Scientist: The target is the large ribosomal subunit protein bL9 from Acidobacteriota, possibly just one domain of it: MQIVLKEDIDKLGRRGEVVKVADGYARNYLLPLGKALPATQGNLKVIEREKRRYVVRLTKEKEENETLSSRIQALSLTLVRKVGEGDVLYGSVTSGDIAEALSKEGIVVDKRRIQLGEPIKSLGIYTVPIRLHPEVTAEVKVWVVKE

The starting design is an 81-residue minibinder: SRKLRIVIRKLAKTRRNERLRLRAARRLARRKVERLVRQPKKTGKSPAEIRRDTQAELERNMAEVRAEARRRTRAALAMLS

Computed backbone of the complex, before any changes:
């Protein structure tokens, strides 16, 4: 009996593959448990459509993150602060402050994705990594300047 | 019109940010030279090398600031077309 797999099965095949199996194995295990479908043209068409949707979704997510990365890397943030002695800030610049500044530029990013090891405590020019996706990291330039 | 007003505010903000960043870049470069010249054992560089390297960094930072200001100006003016 030919079946199409609905999930990856060790030693049998990957999701969406058409495989030939013993009739009893299909009828008593794979089909009743919803792990496969009979390899009819209707079922194959459904599986192929689901595969296309998944690929389109993954491609769109990657393109969106790459577009966002390009916007962030083309951007510099200016944060104006009061300073005490020397260039030491009266307070600090946190990931929350950077997220707020990005929001004012039309970029919404969860502050937990802003990889600021410790709050910025002095004037300077900082390159701050933002993890947009496990495979996509963007860097934003942050200017912490005196009033 | 409201659209023209928005563009004017964006241009003013762009010019203000450019001015602040150029001032900050020059201040930071001066402070860096003062600090590094006072610590010759840490750098292993002569005062002349420190000034040269810091000046090159300052020029790169100022060029980036001016380039971003030009990009933002072009983008803001494009909203009027």
């Amino acid at each position: 009996m030919q079946i199409v797999l609905k999930e990856d099965i060790d030693k049998l095949g990957r999701r969406g593959e058409v495989v030939k199996v013993a009739d009893g194995y299909a009828r008593n295990y794979l089909l009743p448990l919803g792990k496969a479908l009979p390899a009819t043209q209707g079922n194959l068409k459904v599986i192929e459509r689901e595969k296309r949707r998944y690929v389109v979704r993954l491609t769109k997510e990657k393109e969106e993150n790459e577009t966002l990365s390009s916007r962030i890397q083309a951007l510099s943030l200016t944060l104006v602060r009061k300073v005490g002695e020397g260039d030491v800030l009266y307070g600090s610049v946190t990931s929350g402050d950077i997220a707020e500044a990005l929001s004012k530029e039309g970029i919404v990013v969860d502050k937990r994705r802003i990889q600021l090891g410790e709050p910025i405590k002095s004037l300077g020019i900082y390159t701050v990594p933002i993890r947009l996706h496990p495979e996509v990291t963007a860097e934003v330039k942050v200017w912490v300047v005196k009033e | 019109s409201r659209k023209l007003r928005i563009v004017i505010r964006k241009l003013a903000k762009t010019r203000r940010n450019e001015r602040l960043r150029l001032r900050a870049a020059r201040r930071l470069a001066r402070r860096k030279v003062e600090r590094l010249v006072r610590q010759p054992k840490k750098t292993g560089k002569s005062p002349a090398e420190i000034r040269r390297d810091t000046q090159a960094e300052l020029e790169r930072n100022m060029a980036e600031v001016r380039a971003e200001a030009r990009r933002r100006t072009r983008a803001a003016l494009a909203m009027l077309s």

How does it sit on the target?

Colleague: Every structure and every effect on binding here is a model's prediction, with nothing measured. Two binder helices lie against the target's strands and nearby loops. From the first, Arg21 hydrogen-bonds to target Ser76 and Thr78, Leu28 rests on target Gly124 and Ile125, and Arg27 and Arg31 pair with target Asp87. From the second, Glu68 also bonds to Ser76. Binder Arg21, Ala25 and Val65 gather around the target's Trp143.

Scientist: What does Ala56Arg do, in the binder's second helix?

Colleague: It is predicted to be harmless, with no real benefit. Neither side chain makes a steady contact with the target, so the starting design remains the best design so far.

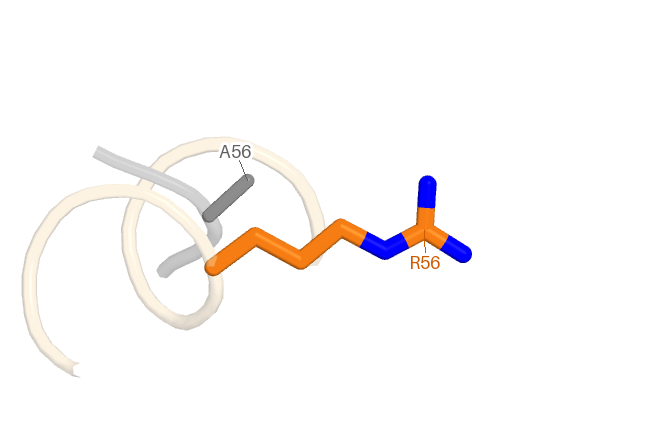
Ala56Arg is shown with the old side chain gray and the new one orange; target residues, blue in close-ups, are too distant to appear here. Only one of the repeated predictions is pictured each time, with dashes for its possible hydrogen bonds; some don't hold up in repeat predictions, and the text doesn't count them.

Scientist: And Arg31Leu, in the first helix?

Colleague: The mutant comes out level in the prediction and isn't kept. Leucine only grazes target Asp87, where arginine forms a salt bridge, which suggests that this charge pair is dispensable.

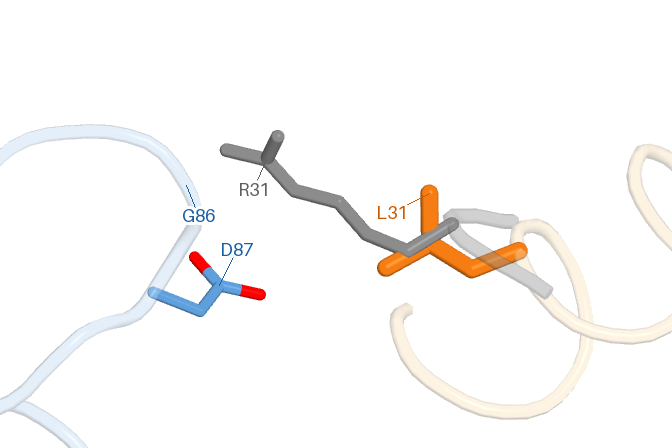
Arg31Leu is shown with target Gly86 and Asp87.

Scientist: What about Leu28Trp, a turn earlier?

Colleague: That is expected to reduce affinity greatly. Leucine lies against target Gly124 and Ile125, whereas the tryptophan mutant has no reliable placement on the target. The double ring may be too bulky for that patch.

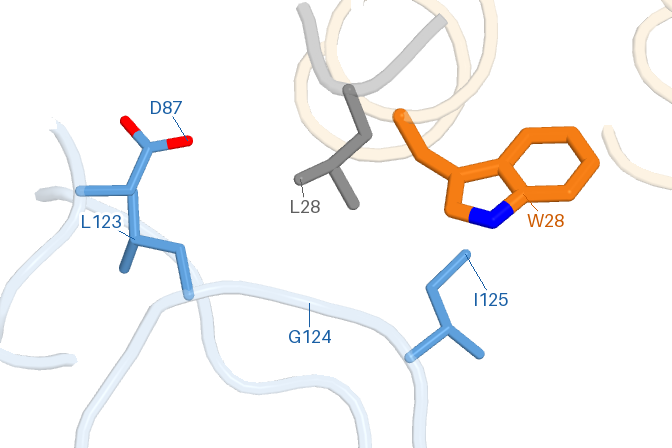
Leu28Trp is shown with target Asp87, Leu123, Gly124 and Ile125.

Scientist: How does Glu68Leu fare in the second helix?

Colleague: It comes out far behind in the prediction. Glutamate hydrogen-bonds to both the backbone and side chain of target Ser76. A leucine side chain can do neither, which may be why no convincing complex emerges.

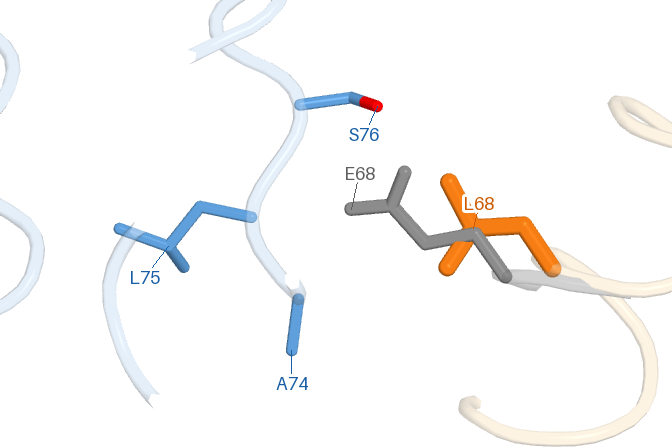
Glu68Leu is shown with target Ala74, Leu75 and Ser76.

Scientist: And Arg21Ala, back in the first helix?

Colleague: It is predicted to be very harmful. Arginine bonds to the target's Ser76 backbone and Thr78 while leaning on Trp143. With alanine, the binder's position becomes uncertain, plausibly because a methyl group has neither the reach nor the polar atoms.

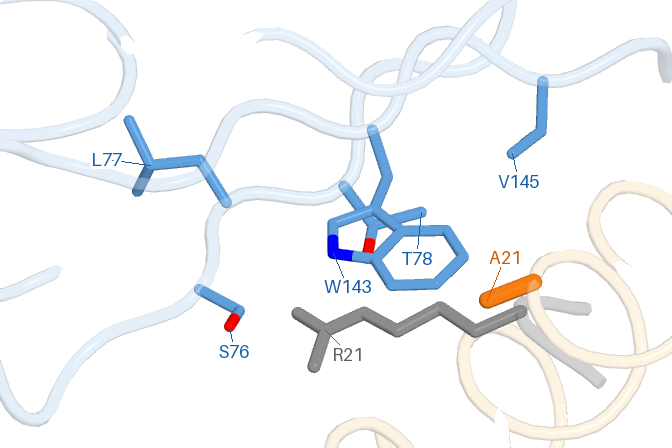
Arg21Ala is shown with target Ser76, Thr78 and Trp143.

Scientist: Suppose Arg23Asp and Glu68Met come together, one in each helix.

Colleague: The pair is expected to reduce affinity sharply. Binder Arg23 normally bonds to the backbone of target Lys146, and Glu68 to target Ser76, but this mutant can't be placed with confidence. That echoes Glu68Leu, though the charge reversal at 23 could contribute too.

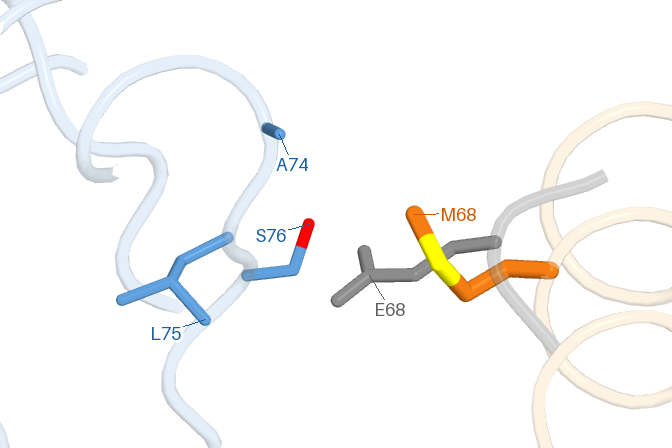
Glu68Met is shown with target Ala74, Leu75 and Ser76.

Scientist: What happens with Ala25Lys in the first helix?

Colleague: The prediction puts it behind. Lysine still touches target Trp143, and binder Arg27 gains contact with target Leu123. However, binder Arg21 loses its packing against target Ser76, Leu28 leaves target Gly124, and Glu64 loses its salt bridge to target Lys141. The longer side chain seems to shift the surrounding interface.

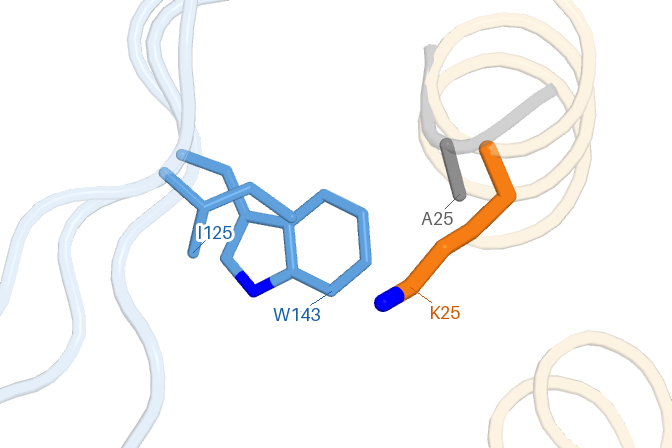
Ala25Lys is shown with target Ile125 and Trp143.

Scientist: And Leu20Asp, on the same helix?

Colleague: That is predicted to be very harmful. Leucine only brushes target Val80 and Val145, yet aspartate leaves no dependable bound arrangement. Such light contacts hardly explain the size of the effect, although a charge beside two valines may be costly.

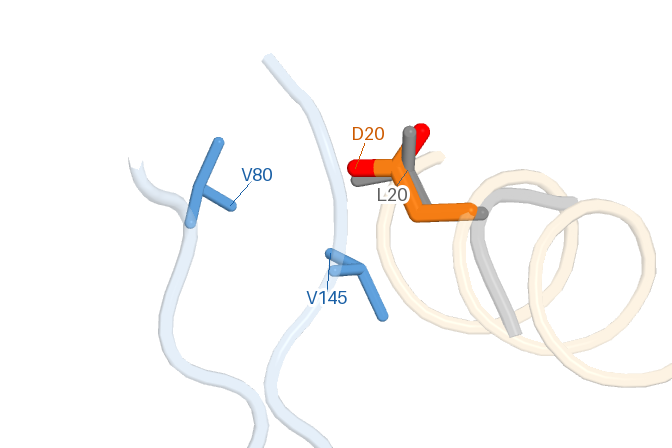
Leu20Asp is shown with target Val80 and Val145.

Scientist: What about Leu20Arg with Arg21Asn?

Colleague: This mutant falls far behind in the prediction, and its placement is unresolved. It puts a charge near the same target valines, and asparagine may be too short to reproduce arginine's bonds to target Ser76 and Thr78. The two effects can't be separated.

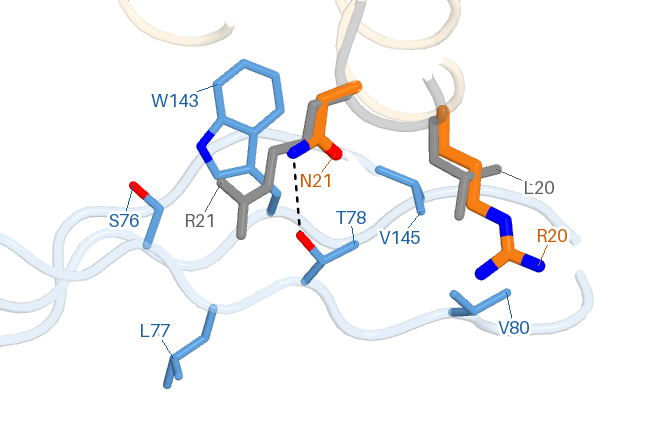
Leu20Arg and Arg21Asn are shown with target Ser76, Thr78, Val80, Trp143 and Val145.

Scientist: How about Arg31Pro?

Colleague: It is expected to reduce affinity. The salt bridge to target Asp87 goes, and no steady contact replaces it. Since leucine is tolerated without that bridge, proline's tendency to disrupt helices is a likelier cause.

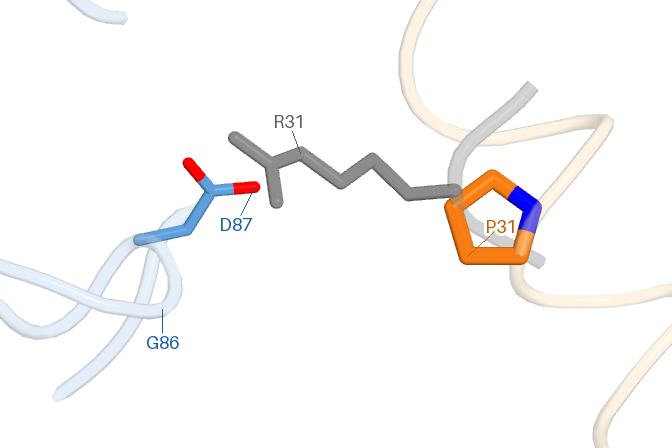
Arg31Pro is shown with target Gly86 and Asp87.

Scientist: And Glu64Phe, in the second helix?

Colleague: It comes out behind in the prediction. The ring rests against target Lys141 but can't pair with its charge as glutamate does. Binder Glu68 and Arg71 gain packing on target Leu75 and Ala74, respectively, apparently too little to compensate.

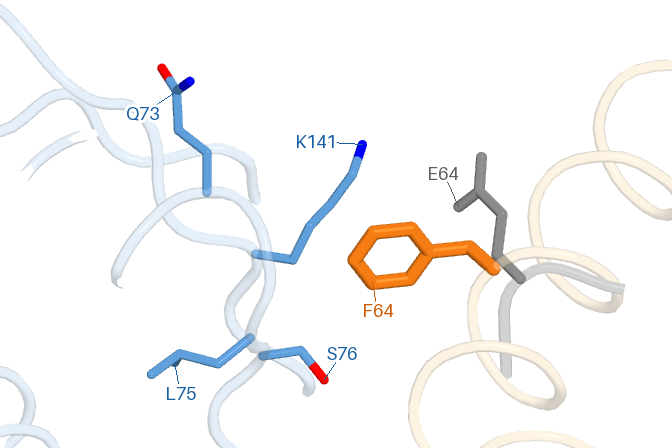
Glu64Phe is shown with target Gln73, Leu75, Ser76 and Lys141.

Scientist: What does Ala24Met do in the first helix?

Colleague: Predicted affinity is about unchanged, so it isn't carried forward. Methionine keeps alanine's contact with target Val145 and reaches target Leu123, while binder Leu20 settles against target Val80. There seems to be room here, but filling it brings no clear advantage.

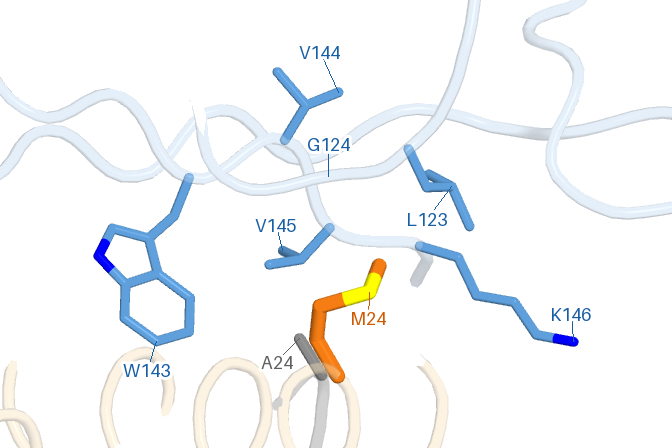
Ala24Met is shown with target Leu123, Trp143 and Val145.

Scientist: And Arg31Tyr?

Colleague: It is predicted to be harmful. Tyrosine gives up the salt bridge to target Asp87 and finds no lasting partner. Leucine loses that bridge without penalty, so the contacts don't really explain this result.

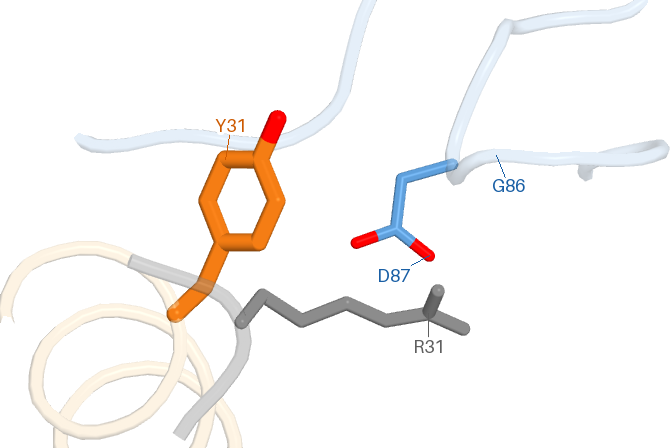
Arg31Tyr is shown with target Gly86 and Asp87.

Scientist: What about Asn17Leu, earlier in that helix?

Colleague: That is expected to reduce affinity, leaving the starting design as the best design so far. Both side chains lie against target Thr78, so the contacts give no clear reason. A polar amide may simply suit the threonine's surroundings better.

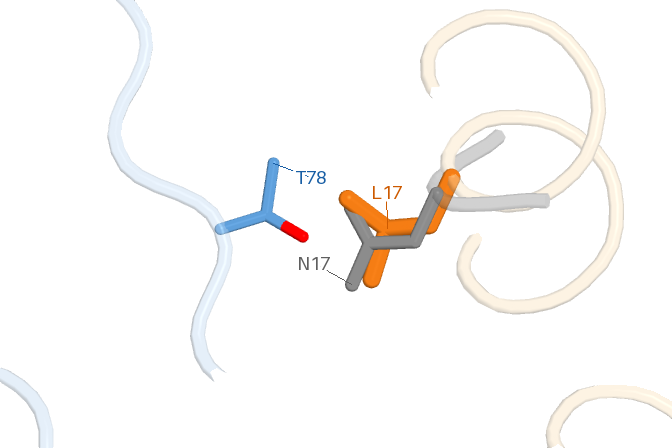
Asn17Leu is shown with target Thr78.

Scientist: How does Asn61Thr fare in the second helix?

Colleague: It comes out ahead in the prediction and becomes the best design so far. Asparagine only skims target Ile125 and Trp143, whereas threonine packs against Trp143. Its methyl group probably offers the ring a better nonpolar surface.

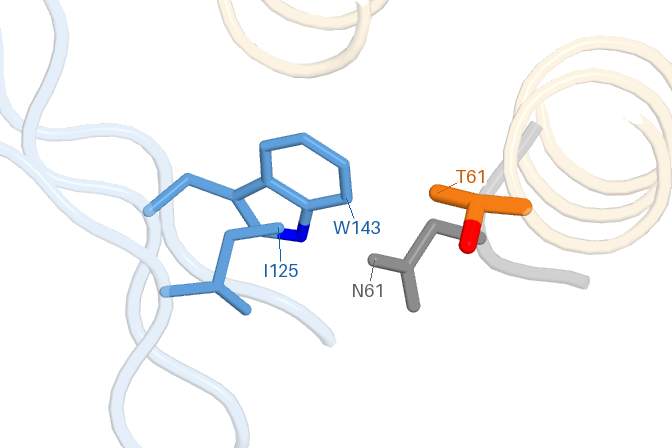
Asn61Thr is shown with target Ile125 and Trp143.

Scientist: With Thr61 carried forward, what do Arg21Met and Ala24Ile do together?

Colleague: They are predicted to be very harmful. Before the edits, Ala24 sits against target Trp143 and Val145, and Arg21 bonds to target Ser76 and Thr78; afterwards, there is no trustworthy placement. Methionine can't replace those bonds, and branched isoleucine may crowd the surface, but neither edit can be singled out.

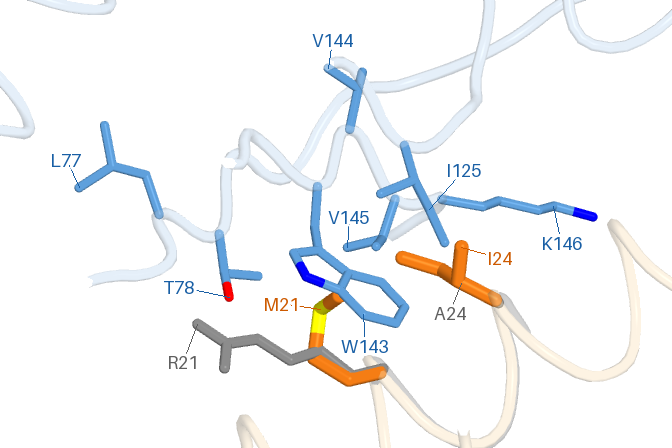
Arg21Met and Ala24Ile are laid onto the earlier design's pose, with target Thr78, Trp143 and Val145.

Scientist: And Arg27His with Leu28Phe, both in the first helix?

Colleague: Together they are expected to enhance affinity, and both join Thr61 in the best design so far. Arg27 forms a salt bridge with target Asp87 but sits near the positive charge of target Lys146. Histidine touches and hydrogen-bonds to Asp87, probably with less repulsion. Phenylalanine keeps leucine's contacts with target Gly124 and Ile125 and adds Leu123, so a single ring may fit where tryptophan doesn't. Either edit, or both, could supply the gain.

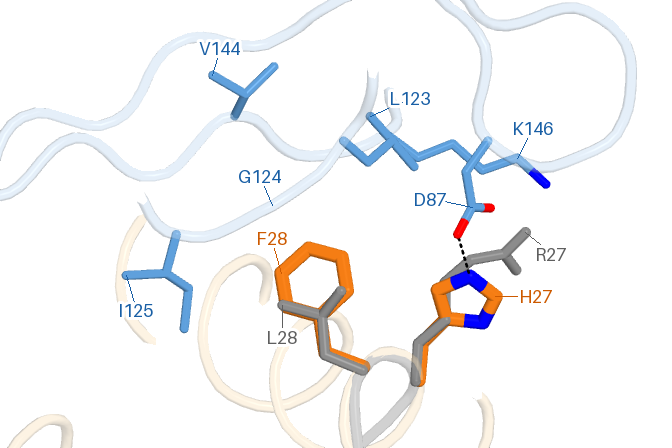
Arg27His and Leu28Phe are shown with target Asp87, Leu123, Gly124, Ile125 and Lys146.

Scientist: From there, what about Phe28Asn with Arg72Tyr?

Colleague: The mutant lands far behind in the prediction and isn't kept. Asparagine gives up phenylalanine's packing and scarcely reaches target Ile125. In the second helix, tyrosine trades the salt bridge with target Glu105 for glancing contacts with target Ala74, Leu75 and Ser76. Binder Glu68 picks up a hydrogen bond to Ser76, but one or both losses seem to outweigh it.

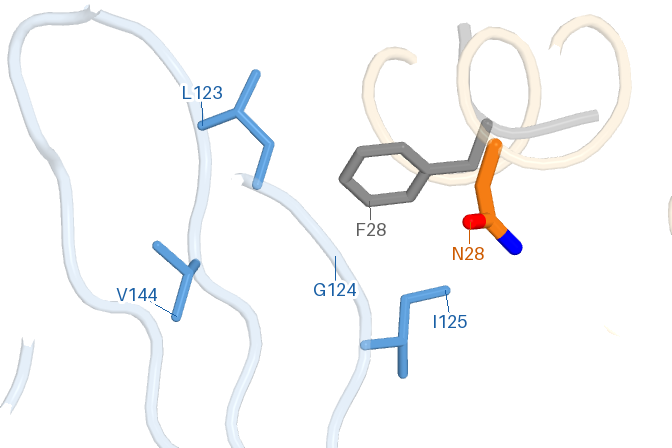
Phe28Asn is shown with target Leu123, Gly124, Ile125 and Val144.

Scientist: And Arg21Gln?

Colleague: It is predicted to be helpful and is carried forward. Like arginine, glutamine hydrogen-bonds to target Ser76 and Thr78 and rests on Trp143. Compared with the best design so far, binder Glu68 also gains packing on target Leu75 and bonds to the Ser76 backbone and side chain. A neutral amide of this length may preserve the polar links while letting Glu68 settle alongside.

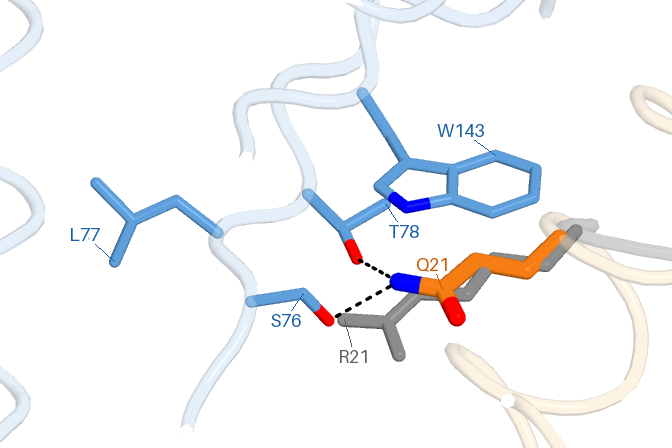
Arg21Gln is shown with target Ser76, Leu77, Thr78 and Trp143.

Scientist: Which design is best overall?

Colleague: The one combining Arg21Gln, Arg27His, Leu28Phe and Asn61Thr, which comes out far ahead of the start in the prediction and has a confidently modelled interface: SRKLRIVIRKLAKTRRNERLQLRAARHFARRKVERLVRQPKKTGKSPAEIRRDTQAELERTMAEVRAEARRRTRAALAMLS

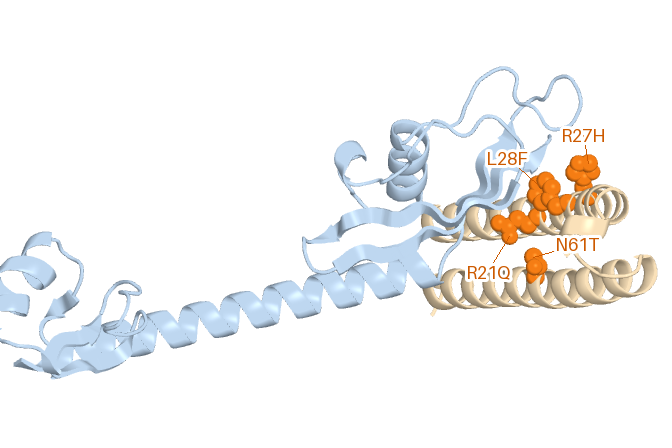
The whole final complex is shown with the target pale blue, the binder pale orange and the side chains that differ from the start as orange spheres.

Scientist: So what does this target want from a binder?

Colleague: The predictions favor compact side chains around target Trp143, supplied by binder Ala24, Ala25, Thr61 and Val65, with methionine also tolerated at 24. Beside these, they favor hydrogen-bonding groups with enough reach: glutamine at 21 for target Ser76 and Thr78, and glutamate at 68 for Ser76. The target's patch from Leu123 to Ile125 suits a hydrophobic residue at 28, with phenylalanine doing best when accompanied by histidine at 27 facing target Asp87.

They also favor keeping binder Asn17, Leu20 and the salt bridge from Glu64 to target Lys141. Binder Arg23 and Arg72 keep their polar links, though neither is changed alone, while the salt bridge from Arg31 looks optional.

The predictions argue against aspartate at 20, lysine at 25, tryptophan at 28, and proline or tyrosine at 31. Every mutant with a nonpolar side chain at 21 or 68 is expected to bind far more weakly.